User: The target is a plasmid stabilization protein from Sphingobacteriaceae: MAKEIIWSHKARIKLFAILEFYAKRNGNKKFSSKLYQKFTKEINLLVKHPELGMRSPIENVRGLIVLEYVIFYESNEYQIIIHSIWPTKQNPDQLKIL

The starting minibinder is: MSVEEFLERLRASGRYTEAEVAAWGFMLYAASGKDEEKLRRLIRRLQRVVRRDPSIRRWVEQQYRYAKEVGYERLVRLLREILEGSQ

Computed backbone of the complex, before any changes:
Amino acid sequence: MAKEIIWSHKARIKLFAILEFYAKRNGNKKFSSKLYQKFTKEINLLVKHPELGMRSPIENVRGLIVLEYVIFYESNEYQIIIHSIWPTKQNPDQLKIL
Amino acid sequence: MSVEEFLERLRASGRYTEAEVAAWGFMLYAASGKDEEKLRRLIRRLQRVVRRDPSIRRWVEQQYRYAKEVGYERLVRLLREILEGSQ
């Protein structure tokens, strides 16, 4: 059975705040849509490869790096739990998607 | 918190080898595309570490495979550089 991806309330709010920032900055949703697709694609790898992220200082929590964000997550037998998103860059205006 | 502060906390925790800290640093600087000098130093360190540490070599090979799967071309080239330059 494939693991279910569960977003904490904190992580979901942070994701939407990030997407809204770029939608407002650009006056359209084009960049935010690509960013959302990038997050989704990389997080879905965790279903089959829960060890993909690196060990973090928080016990049982790993960090998956997506662009300039670290997604802190936990895995158990049934779930991938997305706990938080850390923006590593203080100037997000220069974010690029490859 | 900055990337540099995060890496220093990893070192100070005593729970990470220098190789593991270098792996974190490489991924963070590779992803951001900033600070090319630090990225190049980390690549050279990982080239040396891969020769001596099978677990780090395996980790690099895993990241290379996943980067190819998602089509992250820049990361594929950087990871290949680490693997091939370890000779």

Where do they meet?

Reply: All structures and effects here are predicted, and none is measured. Binder W24, in helix 2, sits against target M54, G63, I65 and V70. The binder's first twenty residues cover target R55, S56, P57 and W86, while its helix 4 lies along target K41, L45, H49 and L52.

User: What about L to A at position 10 and A to K at position 31?

Reply: Binder L10 rests on target P57, and A31 grazes target I65, L67 and E68. Predicted affinity is much lower. K31 reaches target I65, but A10 loses P57, and binder M27 leaves target M54. Lost nonpolar contact probably contributes.

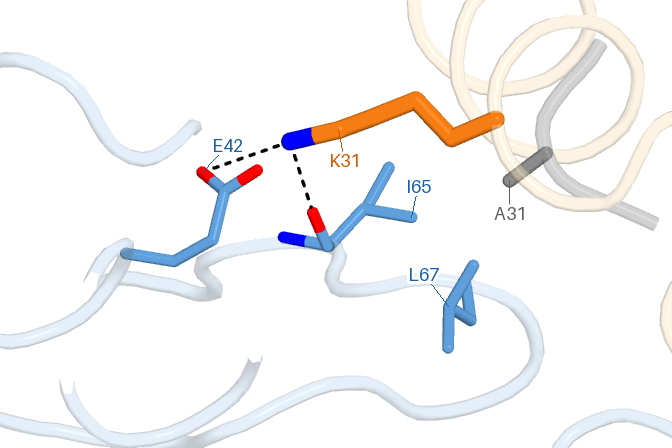
A to K at position 31 near target I65 and L67, with the old side chain gray, the new orange and target residues blue. Each close-up shows one of several predicted models, with close polar atoms joined by dashes; some don't hold up in repeat predictions, and the text doesn't count them.

User: And M to W at position 1, S to N at 32, Y to N at 66 and Y to R at 72?

Reply: M1 contacts target W86, S32 meets E68, Y66 hydrogen-bonds to H49 and E51, and Y72 brushes K38 and E42. The calculation strongly disfavors this variant. W1 moves to target P92 and L95, N66 keeps only L52, and R72 pairs with E42 but nears the positive K38. Several lost hydrogen bonds may outweigh one salt bridge.

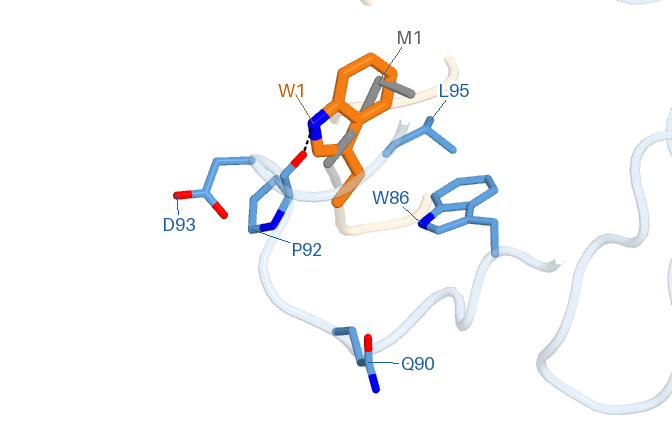
M to W at position 1, with target W86, P92 and L95.

User: A to E at position 23, A to F at 31, Q to V at 63 and R to G at 74?

Reply: Q63 hydrogen-bonds to the backbone of target L52, while the others hardly reach the target. Predicted affinity is far lower, and no reliable complex emerges, so contacts cannot explain why.

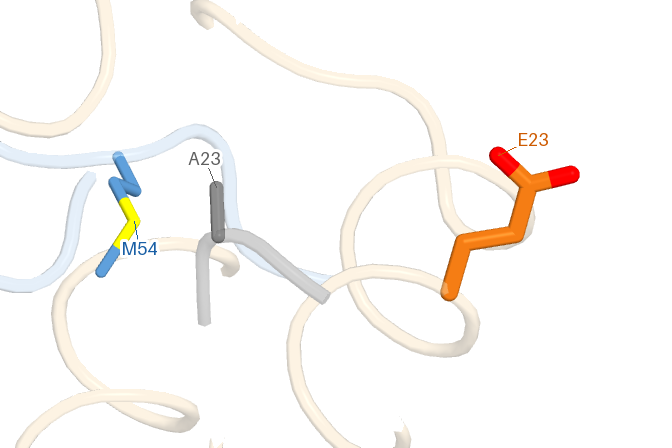
A to E at position 23 near target M54, superimposed on the starting pose.

User: V to A at position 3, L to Y at 28, K to L at 34 and Q to R at 62?

Reply: L28 lies against target I65, and the other three make glancing contacts. This variant is heavily disfavored by the calculation. Y28 meets target T88 instead, binder W24 loses target I65, and binder M27 loses target M54. The bulkier tyrosine may unsettle the central packing.

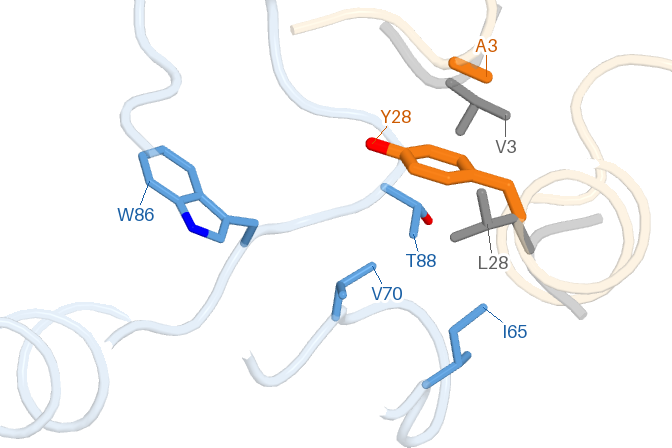
L to Y at position 28 and V to A at 3, with target I65, W86 and T88.

User: F to I at position 6, R to N at 15, Y to E at 16 and Q to M at 63?

Reply: F6 covers target P57 and W86, and the other three hydrogen-bond to the target's backbone. Predicted affinity is much lower. The binder's placement is uncertain, though removing two aromatic rings plausibly costs packing.

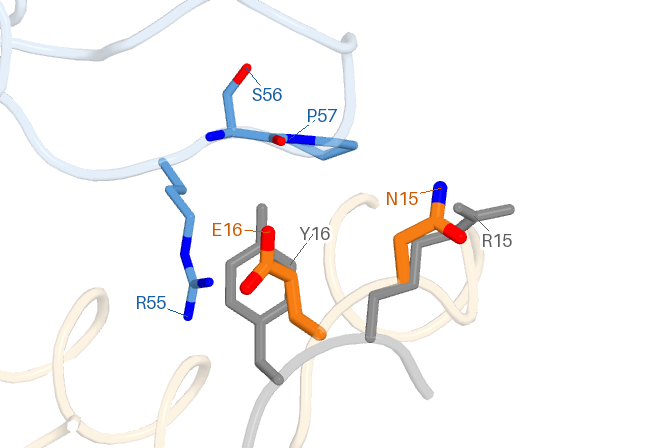
Y to E at position 16 and R to N at 15, with target R55, S56 and P57.

User: R to Y at position 15, E to L at 20, Q to R at 62 and Y to H at 72?

Reply: R15 bonds to target R55 through backbone, E20 forms a salt bridge with it, and Q62 and Y72 are peripheral. The calculation strongly disfavors the set and gives no dependable pose. Leucine cannot pair with that arginine's charge, which is one possible cause.

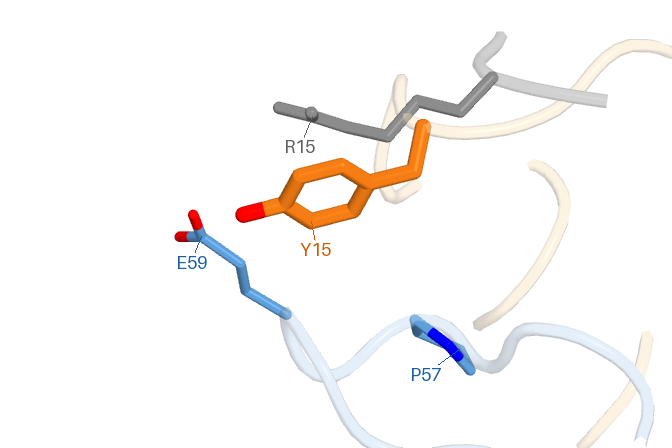
R to Y at position 15, with target P57 and E59.

User: S to M at position 32 and Y to N at 72?

Reply: S32 touches target E68, and Y72 skims target K38 and E42. Predicted affinity is higher, so this variant becomes the current lead and both replacements carry forward. M32 lies against target K89 and makes a backbone hydrogen bond to it, while N72 has no lasting contact. The K89 interaction is the likelier reason, although neither replacement is tested alone.

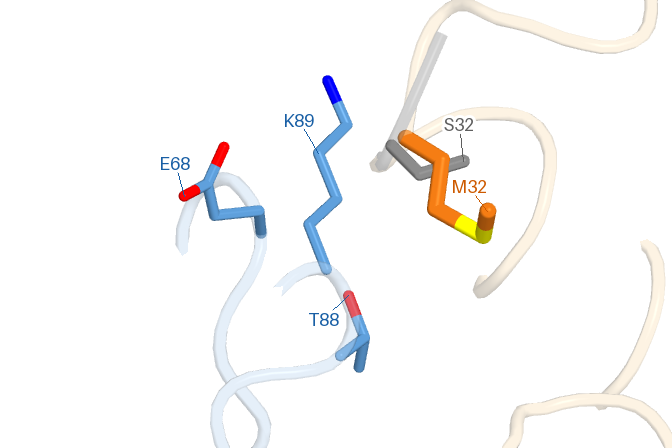
S to M at position 32, with target E68, T88 and K89.

User: From there, L to A at position 10 and Y to S at 16?

Reply: L10 touches target P57, while Y16 leans on target R55 and bonds to the R55 and S56 backbone. Predicted affinity is far lower than the current lead's. Both small side chains merely graze P57, and binder R15 loses its bond to R55. This target loop seems to need larger partners.

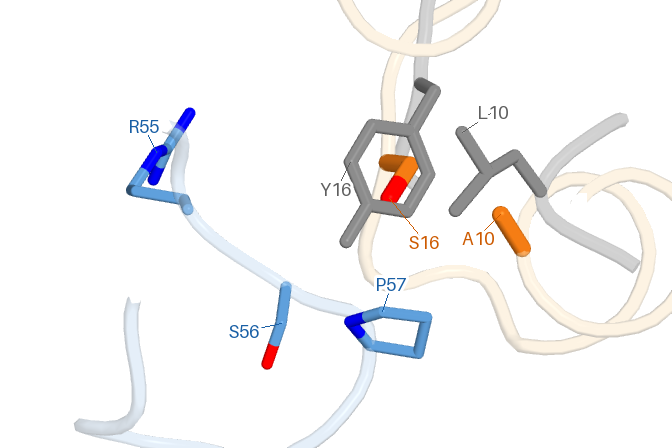
Y to S at position 16 and L to A at 10, with target R55, S56 and P57.

User: M to F at position 32, K to E at 34, E to M at 69 and V to A at 70?

Reply: M32 holds target K89, K34 has no steady partner, and binder E69 and V70 share target L45. The calculation sharply disfavors this variant. E34 gains a salt bridge to K89, but F32 lacks the backbone bond, and neither M69 nor A70 covers L45. Uncovering that leucine may be costly.

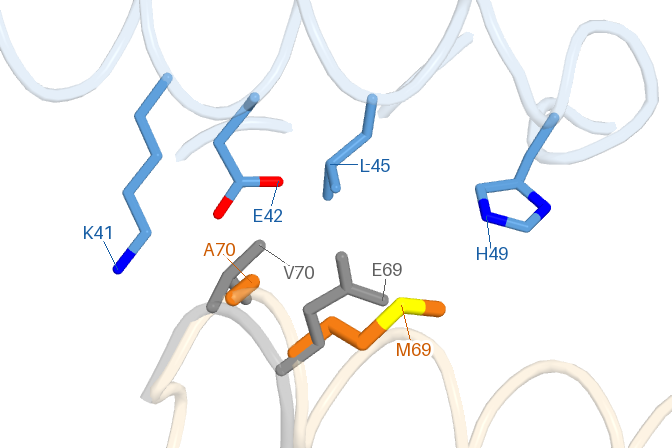
V to A at position 70 and E to M at 69, with target K41, L45 and H49.

User: M to W at position 1 and L to V at 28?

Reply: M1 makes a backbone hydrogen bond to target W86, and L28 touches target I65. Predicted affinity is much lower. W1 shifts to target L95 and I97, V28 shifts to T88, and binder M32 loses its bond to K89. The new contacts apparently fail to compensate.

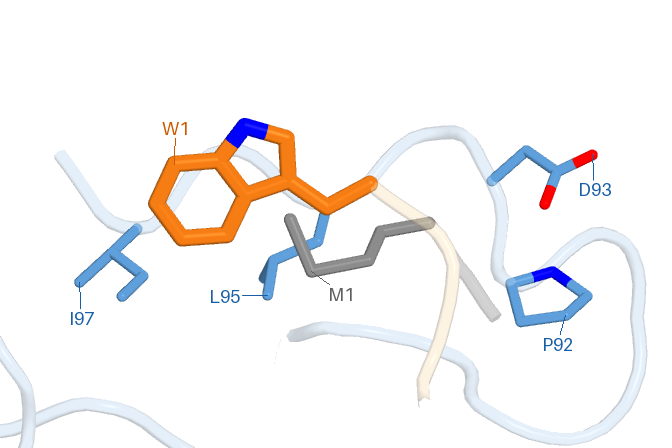
M to W at position 1, with target L95 and I97.

User: S to T at position 2, W to Y at 59, Y to A at 66 and E to M at 69?

Reply: S2 brushes target W86, W59 meets M54, Y66 covers H49 and L52, and E69 touches L45. The combination is strongly disfavored by the calculation. Y59 retains M54, but A66 keeps only L52, and M69 leaves L45 for H49 and L52. Thinner packing along binder helix 4 is a plausible cause.

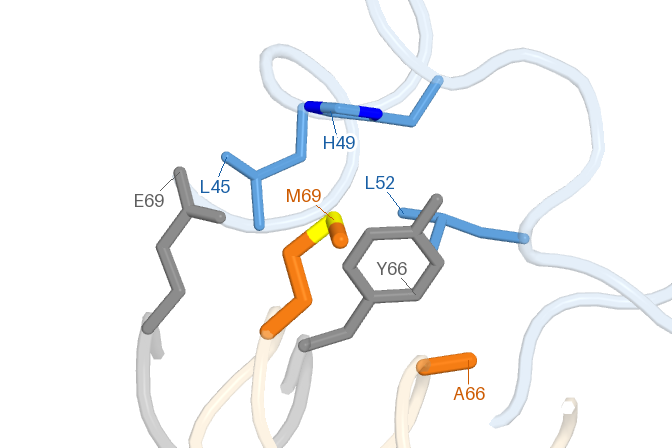
Y to A at position 66 and E to M at 69, with target L45, H49 and L52.

User: Y to F at position 16 and M to L at 32?

Reply: Y16 bonds to the backbone of target R55 and S56, and M32 bonds to target K89. Predicted affinity is essentially unchanged, and the current lead stays. F16 lies across target R55, S56 and P57, and L32 still touches K89. Packing may therefore matter more here than those hydrogen bonds.

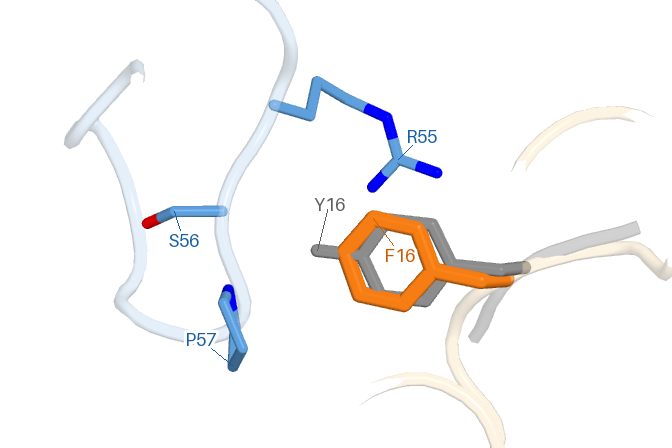
Y to F at position 16, with target R55, S56 and P57.

User: A to Y at position 31 and V to Y at 70?

Reply: A31 grazes target I65, L67 and E68, and binder V70 sits on target E42 and L45. The calculation heavily disfavors the pair. Both rings find contacts, but binder Y16 and M32 lose their bonds to target R55 and K89. The extra bulk may shift the binder.

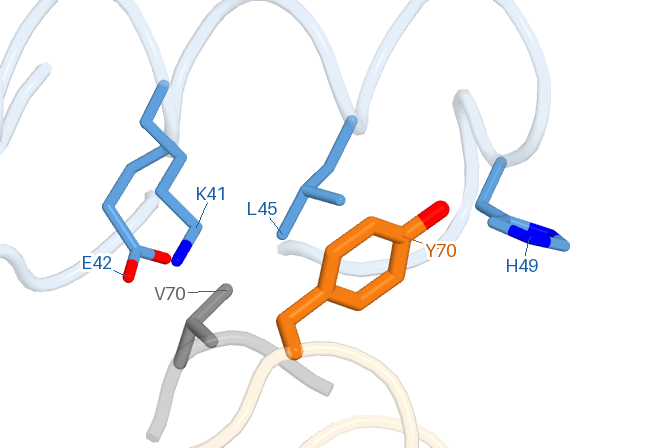
V to Y at position 70, with target K41, E42 and L45.

User: F to L at position 6, W to F at 24, L to S at 28 and Y to L at 66?

Reply: F6 covers target P57 and W86, W24 fills the center and bonds to the R55 backbone, L28 meets I65, and Y66 meets H49 and L52. Predicted affinity is far lower, with no trustworthy pose. Shrinking four interface side chains probably removes too much packing, but no single one can be blamed.

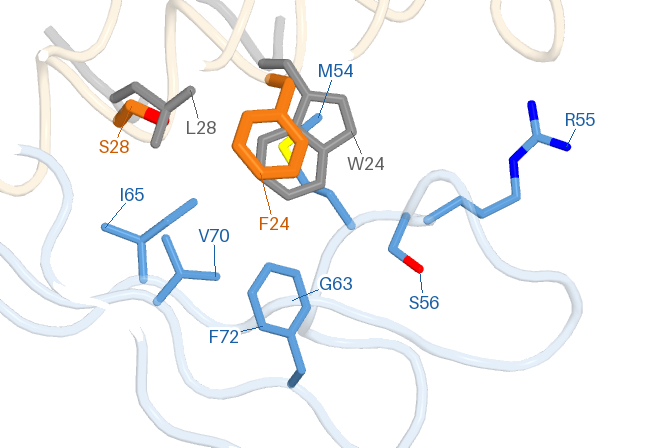
W to F at position 24 and L to S at 28, with target M54, R55, I65 and V70.

User: R to M at position 15 and E to V at 69?

Reply: In the current lead, R15 has a backbone bond to the like-charged target R55 and a salt bridge to target E59, while E69 touches target L45. Predicted affinity is lower. M15 keeps only the backbone bond, and V69 scarcely reaches target K41 and L45. The lost charge pair or the looser packing could be responsible.

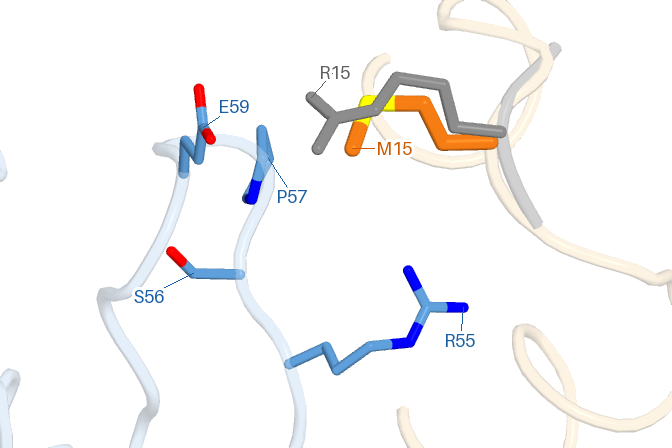
R to M at position 15, with target R55 and E59.

User: M to E at position 1, L to K at 10, R to K at 15 and M to W at 27?

Reply: These contact target W86, P57, R55 and M54, respectively. The variant is strongly disfavored by the calculation and cannot be placed reliably. Charge beside P57 or crowding at M54 might contribute.

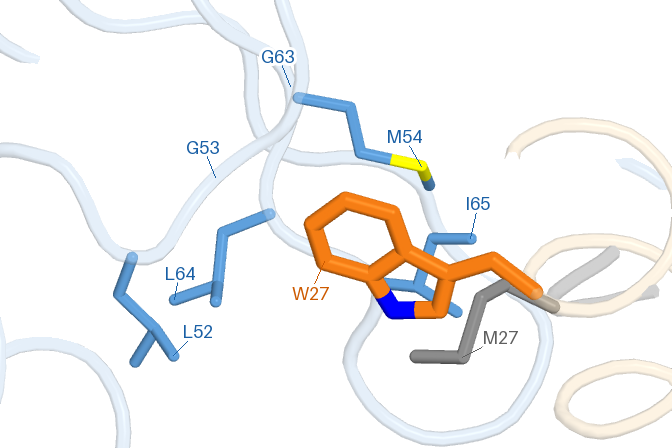
M to W at position 27 near target M54 and I65, superimposed on the current lead's pose.

User: S to T at position 2, K to E at 34, Y to L at 66 and A to K at 67?

Reply: S2 brushes target W86, Y66 bonds to target H49 and touches L52, and K34 and A67 lack steady partners. The calculation favors this variant, making it the current lead. L66 spans target L45, H49 and L52, and E34 touches target K89. K67 forms a salt bridge with target E42 and bonds to the I65 backbone. The other three replacements also occur in disfavored variants, which hints at K67, but nothing isolates it.

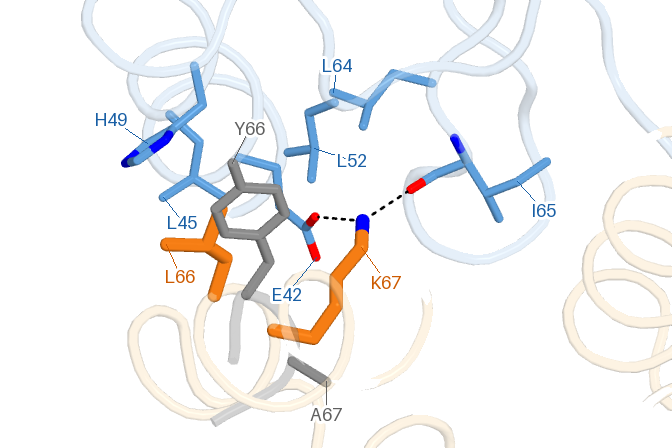
Y to L at position 66 and A to K at 67, with target E42, L45, H49, L52 and I65.

User: Which design is best overall?

Reply: That variant, whose predicted affinity is far higher than the starting design's. It carries T2, M32, E34, L66, K67 and N72: MTVEEFLERLRASGRYTEAEVAAWGFMLYAAMGEDEEKLRRLIRRLQRVVRRDPSIRRWVEQQYRLKKEVGNERLVRLLREILEGSQ

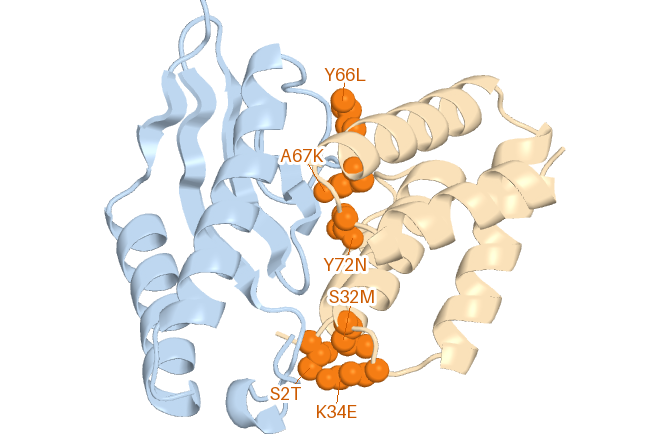
The final complex, with the target pale blue, the binder pale orange and replaced side chains as orange spheres.

User: What does this target want from a binder?

Reply: The predictions favor a nonpolar center, with binder W24, M27 and W59 around target M54. Along the target's R55 to P57 loop, they favor binder F6 and L10, arginine at 15, an aromatic ring at 16 and an acid at 20. Binder M1 suits target W86, and methionine or leucine at 32 suits the target's T88 and K89 region. On helix 4, they favor medium-sized nonpolar residues at 66 and 70 over target L45, with lysine at 67 facing target E42.

They disfavor variants with small or charged residues at binder positions 10 and 16, tryptophan at 1, alanine at 66, alanine or tyrosine at 70, larger residues at 31, or replacements of L28. Because every variant combines replacements, each of these preferences remains an inference.